# Fitting a nanobody to a YhcH/YjgK/YiaL family protein

The surface this nanobody covers on its target, a YhcH/YjgK/YiaL family protein, is a set of strands bordered by loops. The strands offer aromatic and aliphatic side chains, while the loops are rich in acids and lysines.

Target sequence: MILDLLSNAQLYYNQGPLFTKAFEYLSQTDFSKVEKGKYELDGQNLFAIVNEYDTVSPDNEQMESHKKYIDIQYIVAGAERIGHDFLKTQTPSQAYDNEKDFMLWGEKPSFFSVLQQGMFAVFFPHDLHMPNIKIDAPAYVKKVVIKVAVQ

Starting nanobody: QVQLQESGGGLVQPGSSLRLSCAASGFDFSEYYMHWVRQAPGKGPEWVSIIFITGDRKNYATSVKGRFSISRDNPSKTLYLQMNSLRPEDSAVYYCARLRPRISLSGPYFVLDYRGQGTQVTVSS

Computed backbone of the complex, before any changes:
Amino acid sequence: MILDLLSNAQLYYNQGPLFTKAFEYLSQTDFSKVEKGKYELDGQNLFAIVNEYDTVSPDNEQMESHKKYIDIQYIVAGAERIGHDFLKTQTPSQAYDNEKDFMLWGEKPSFFSVLQQGMFAVFFPHDLHMPNIKIDAPAYVKKVVIKVAVQ
Amino acid sequence: QVQLQESGGGLVQPGSSLRLSCAASGFDFSEYYMHWVRQAPGKGPEWVSIIFITGDRKNYATSVKGRFSISRDNPSKTLYLQMNSLRPEDSAVYYCARLRPRISLSGPYFVLDYRGQGTQVTVSS
Repeated sequence: MILDLLSNAQLYYNQGPLFTKAFEYLSQTDFSKVEKGKYELDGQNLFAIVNEYDTVSPDNEQMESHKKYIDIQYIVAGAERIGHDFLKTQTPSQAYDNEKDFMLWGEKPSFFSVLQQGMFAVFFPHDLHMPNIKIDAPAYVKKVVIKVAVQ
Repeated sequence: QVQLQESGGGLVQPGSSLRLSCAASGFDFSEYYMHWVRQAPGKGPEWVSIIFITGDRKNYATSVKGRFSISRDNPSKTLYLQMNSLRPEDSAVYYCARLRPRISLSGPYFVLDYRGQGTQVTVSS
């Protein structure tokens, strides 16, 4: 897991050319003019999902993980909490869905981070995460999730 | 236990109005997206309208936009659908549903957590 400001993204260019391309896209795009949807940046190897939503209670949420893609989650507007845990000996609450690249974990997060405008988090396949969580009350967030193909 | 109870359906003439209600219990209603879906006999489910948690943001299916209005009253834990200028093609069982936001490889979508038993709306000339 990585948690940082977009202004520090150059520290992570050594992760590979897809990461560099992802961070350049985030830095060079005015997302106030980008509508909710999916945008291909390099075919199936790199794409962005732009979403707008109200943050939710953690009470009925589960942590998730992905096998095919690494997440770069970037906050354009608003703020949210993301719940975290490390994959150890847990058993999934929902088995891996190959079509959606998605599995669920029933344990509560061991800690929460606060992501504000201009911050990003990177979730590798072993990073369990519960995104979209309210800080105090439900509030509007605009977020970009970049999917970076593993390998 | 999560419960959703729809009411307000009935038999009406074309051009009439109806107001559907959905009473929620067993969860913190104020912290969930809510949704109306309808199903006509012999057809698959059709989404009708979604309302965001704060109630400020709403979306409608093209078939009902301008005629239907979704609203919520968080203190009374009640979801509403005001249906105006009803047409025979609006005849269906109407369900309220609780949703959670998700992202797939195809983009953002909503997961249906719970659905009520439905209320019948019949519009006949």

All structures and binding effects here are computed, and only experiments could confirm them. Numbering runs sequentially along each chain, without an antibody scheme. Each mutant is built on, and compared with, the best design so far.

## The target's loops and central strands

With threonine in place of Glu31 and lysine in place of Arg100, the complex is predicted to form more readily. In CDR1, position 31 trades its bonds to target Ser57 and Lys134 for packing against Pro138, and no longer holds a negative charge near target Asp59. In CDR3, position 100 exchanges a salt bridge with target Glu61 for a hydrogen bond to the Asn60 backbone. Either swap could be responsible, and both carry forward.

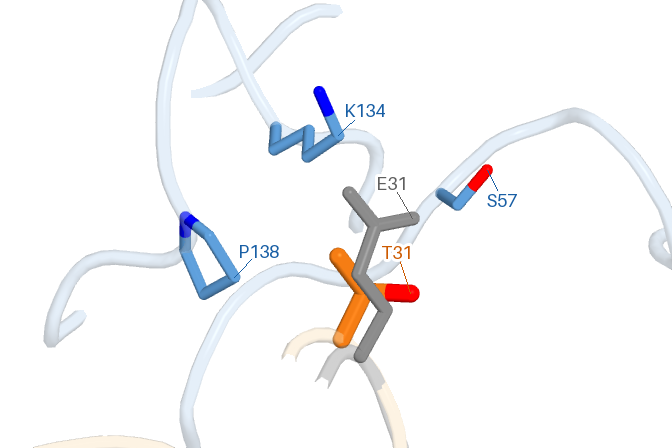
Threonine (orange) in place of Glu31 (gray), with target Ser57, Lys134 and Pro138 in blue. Throughout, dashed lines are the polar contacts of just the one model drawn; the discussion ignores those that don't recur across predictions.

Put simply, asparagine in place of Arg98 and alanine in place of Pro108 make the modelled binder stick far less tightly. Arg98 only grazes target Asn60, while Pro108 rests against Asn51. The mutant cannot be placed reliably, perhaps because the original residues help shape CDR3.

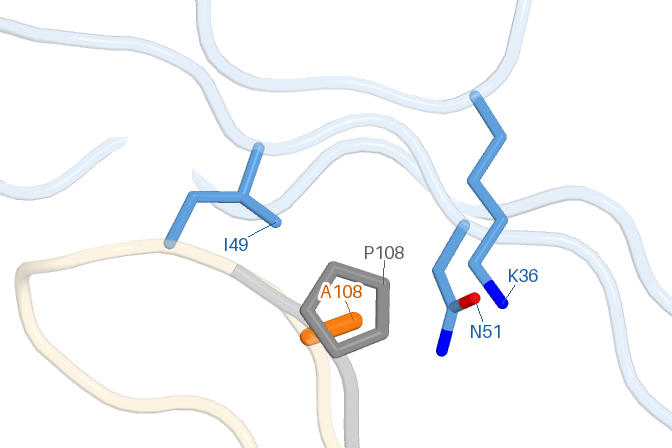
Alanine in place of Pro108, near target Lys36, Ile49 and Asn51.

## Around target Asp54 and Phe47

Glycine in place of Ser30, arginine in place of Thr54 and lysine in place of Ser104 together reduce predicted affinity. Arginine forms a salt bridge with target Asp54, but gives up threonine's side-chain hydrogen bond there and its contact with Pro138. The other swapped positions hardly reach the target, so a close fit at 54 may matter more than charge.

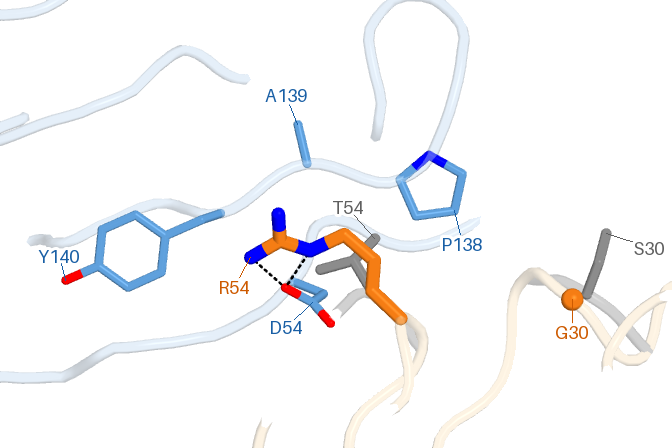
Arginine in place of Thr54 and glycine in place of Ser30, near target Asp54, Pro138 and Tyr140.

What glutamate in place of Arg57 and phenylalanine in place of Tyr109 do to computed binding is weaken it greatly. Arg57 only brushes target Glu52 and Tyr140, and Tyr109 leans on target Lys100. No dependable structure emerges, so repulsion from Glu52 and the missing tyrosine hydroxyl are only possible causes.

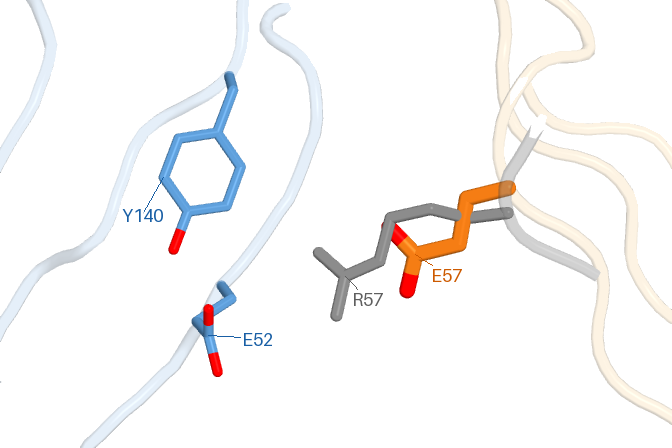
Glutamate in place of Arg57, near target Glu52 and Tyr140.

Lysine in place of both Thr54 and Leu105 is predicted to render the nanobody a far less potent binder. Thr54 hydrogen-bonds to target Asp54, while Leu105 nestles among target Phe47, Tyr69, Lys100 and Asp101. The mutant's placement is uncertain, but burying a charge beside those rings is plausibly costly.

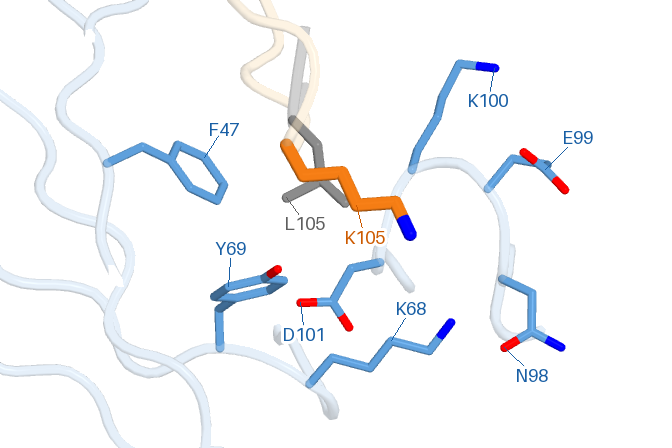
Lysine in place of Leu105, near target Phe47, Tyr69, Lys100 and Asp101.

## The rim at target Asn60 and Lys100

If the binder takes glycine in place of Ser30 and serine in place of its Lys100, the complex is expected to form far less readily. Ser30 scarcely meets target Pro138, whereas the lysine lies against target Asn60 and bonds to its backbone. Serine may be too short for that, though no trustworthy structure shows it.

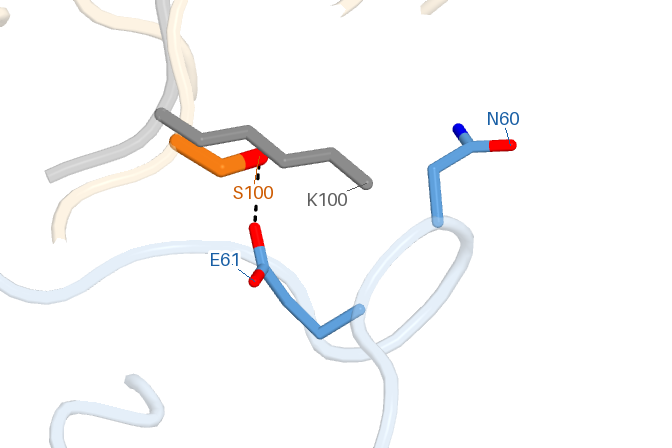
Serine in place of binder Lys100, near target Asn60 and Glu61.

Phenylalanine in place of Gly107 and tryptophan in place of Tyr109 make the modelled binder stick much less tightly. Gly107 just reaches target Ile49, and Tyr109 meets target Lys100. The added bulk may crowd the loop, but the mutant has no clear bound position to inspect.

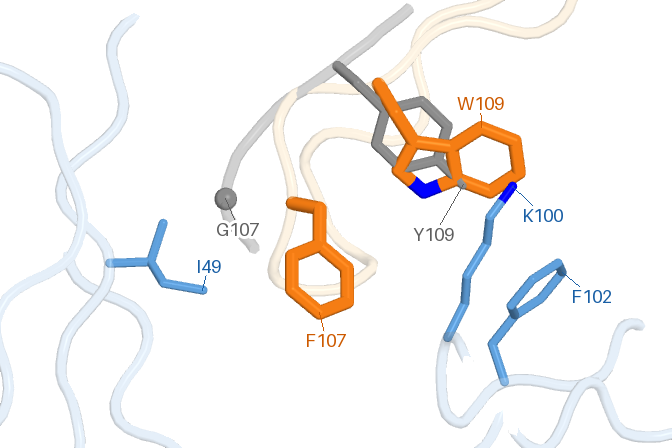
Tryptophan in place of Tyr109 and phenylalanine in place of Gly107, near target Ile49, Lys100 and Phe102.

Histidine in place of Ile53 and alanine in place of Tyr109 sharply reduce predicted affinity. Ile53 fits against target Asp54 and Pro138, and alanine removes the ring touching target Lys100. Again there is no reliable structure. Tyr109 may be important, although each of these swaps at 109 comes with another change.

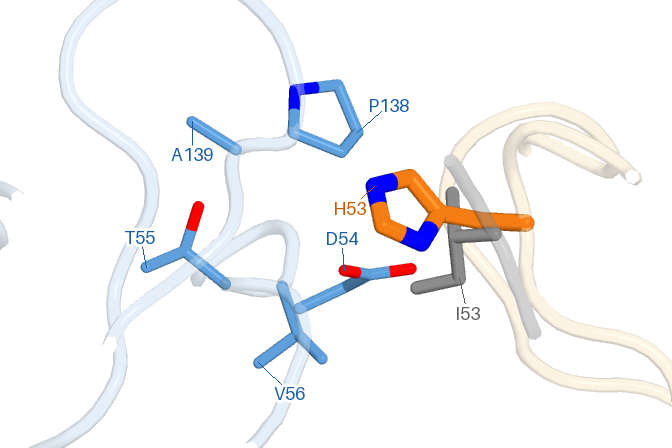
Histidine in place of Ile53, laid onto the earlier design's pose, near target Asp54, Val56 and Pro138.

## From target Lys134 to the aromatic side chains

What aspartate in place of Thr31 and methionine in place of Pro101 do to predicted binding is strengthen it. Asp31 leaves target Pro138 to touch Ser57 and restore the salt bridge with Lys134. Met101 lies against target Tyr53 where proline met Val56, and its flexible, sulfur-bearing chain suits an aromatic neighbor. Binder Arg102 loses its salt bridge to target Glu61, yet both swaps carry forward.

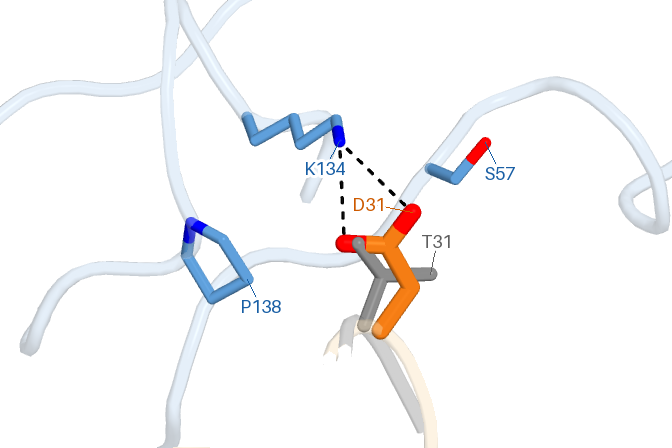
Aspartate in place of Thr31, near target Ser57, Lys134 and Pro138.

Valine in place of Met101 and methionine in place of Leu105 render the binder far less potent in the predictions. Valine loses target Tyr53 and finds no lasting partner. Met105 keeps most of leucine's contacts but misses target Lys147, and binder Thr54 packs less closely with target Asp54. Lost packing is the likely explanation.

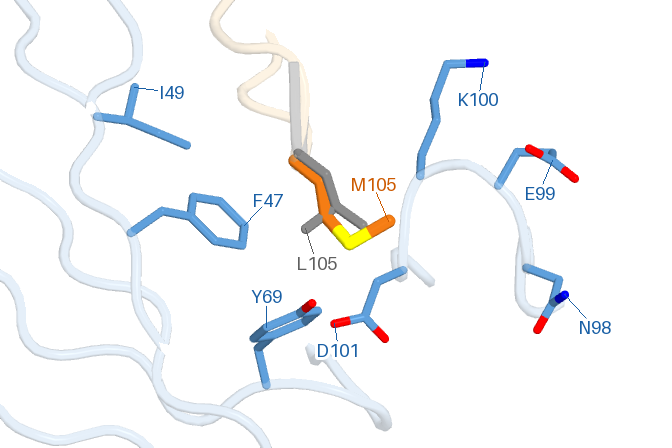
Methionine in place of Leu105, near target Phe47, Tyr69, Lys100 and Asp101.

## The target's Pro138 edge and charged residues

With proline in place of Ile53, the complex is predicted to form more readily. Proline still touches target Asp54 and Pro138 but, lacking an amide hydrogen, drops the backbone bond to Asp54. Binder Asp31 gains packing with target Lys134, and binder Tyr33 with Val56. The ring may hold CDR2 in a favorable shape, and this swap is kept.

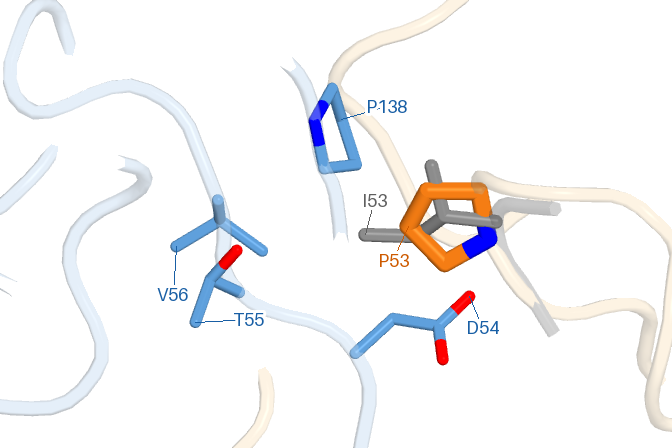
Proline in place of Ile53, near target Asp54, Val56 and Pro138.

Put simply, histidine in place of both Arg57 and binder Lys100, with glutamate in place of Ser106, makes the modelled binder stick far less tightly. His57 escapes a like-charge encounter with target Lys36, His100 hydrogen-bonds to target Glu61 instead of Asn60, and Glu106 gains a salt bridge with target Lys38. These seemingly helpful contacts do not explain the loss.

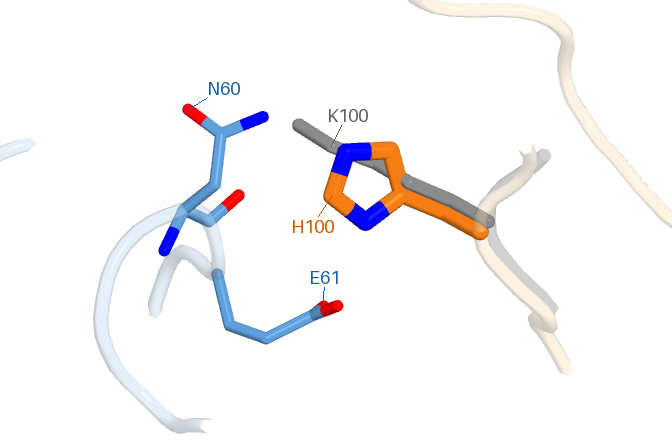
Histidine in place of binder Lys100, near target Asn60 and Glu61.

## Along the strand from target Phe47 to Asp54

Glutamine in place of Ile103 and isoleucine in place of Pro108 are together about neutral for predicted affinity. Position 103 trades packing with target Ile49 for a hydrogen bond to Asn51, and Ile108 reaches target Tyr53 as well as Asn51. Binder Leu105 loses its backbone bond to target Lys38, so gains and losses may cancel. The best design so far stays unchanged.

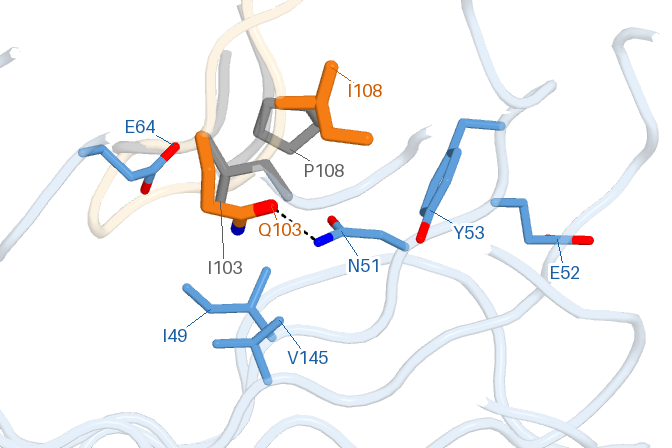
Glutamine in place of Ile103 and isoleucine in place of Pro108, near target Ile49, Asn51 and Tyr53.

What methionine in place of Ser30, valine in place of Pro53 and tryptophan in place of Leu105 do to computed binding is weaken it. Position 30 stays peripheral, and valine recovers the backbone bond to target Asp54. Tryptophan bonds to the target's Glu99 backbone but loses Lys38, Tyr69, Asp101 and Lys147, suggesting it is too large for leucine's niche.

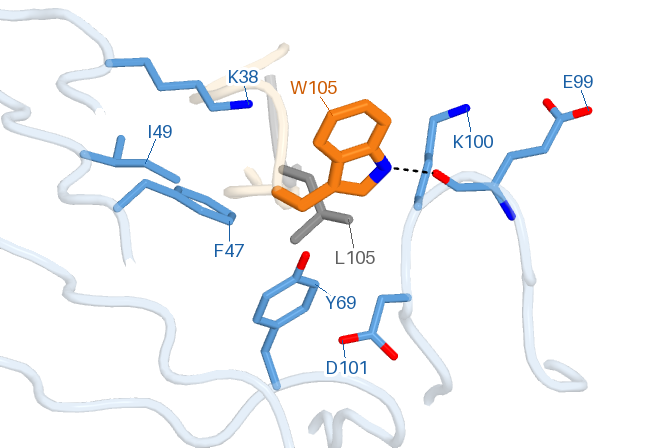
Tryptophan in place of Leu105, near target Phe47, Tyr69, Glu99 and Lys100.

Alanine in place of Phe52, glutamine in place of Ile103 and isoleucine in place of Pro108 render the binder far more potent in the predictions. Ala52 keeps target Asp54 but releases Tyr53, which Ile108 now touches, while position 103 moves from target Ile49 to Val145. Binder Asp31 also gains a backbone-to-backbone bond with target Ser57.

Because the CDR3 pair is neutral by itself, alanine makes the difference in this combination. Removing the phenyl ring may let the loops settle more closely. All three swaps carry forward.

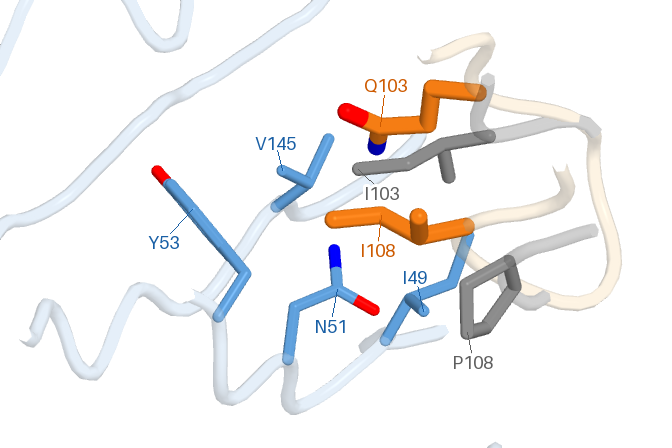
Glutamine in place of Ile103 and isoleucine in place of Pro108, near target Asn51, Tyr53 and Val145.

If the binder takes lysine in place of Pro53, the complex is expected to form far less readily. Lys53 gains hydrogen bonds to target Asp54 and Thr55. However, binder Asp31 loses its backbone bond to target Ser57, and binder Tyr32 loses its packing with Ser57 and Asn60. The long side chain may be displacing CDR1.

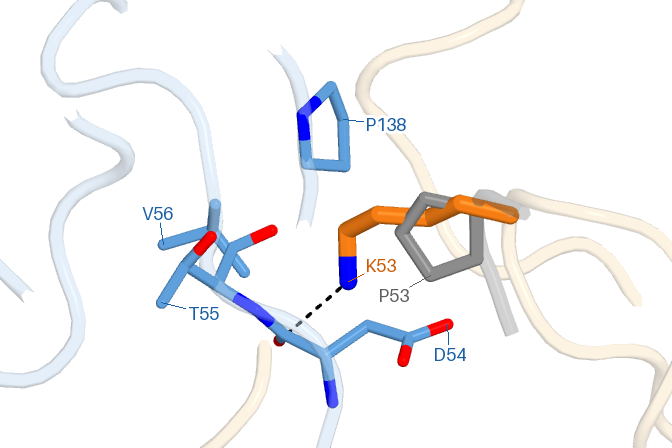
Lysine in place of Pro53, near target Asp54, Thr55, Val56 and Pro138.

## The whole interface

The best design overall carries Asp31, Ala52, Pro53, Lys100, Met101, Gln103 and Ile108. It has a confidently modelled interface and is predicted to bind far better than the starting nanobody.

Final sequence: QVQLQESGGGLVQPGSSLRLSCAASGFDFSDYYMHWVRQAPGKGPEWVSIIAPTGDRKNYATSVKGRFSISRDNPSKTLYLQMNSLRPEDSAVYYCARLKMRQSLSGIYFVLDYRGQGTQVTVSS

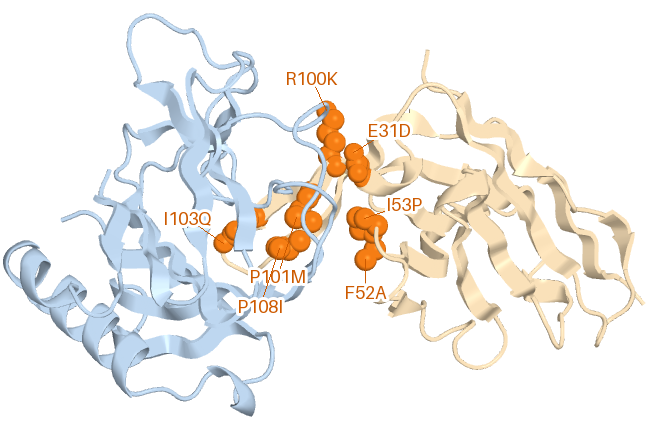
The final complex, with the target pale blue, the binder pale orange and side chains that differ from the start as orange spheres.

In CDR1 and CDR2, the predictions favor compact side chains. A short acid at binder position 31 faces target Lys134, while alanine at 52, proline at 53 and a hydrogen-bonding threonine at 54 gather around target Asp54, joined by binder Tyr33.

In CDR3, they favor medium-sized hydrophobic residues: methionine at 101 and isoleucine at 108 against target Tyr53, and leucine at 105 against target Phe47 and Tyr69. Binder Arg102 supplies a positive partner for target Glu61.

The clearest thing to avoid is lysine at 53. Combined swaps also argue, less directly, against long positive side chains at 54 and against replacing Leu105 or Tyr109. On this surface, the predictions favor loops that fit together closely over simply adding hydrogen bonds or salt bridges.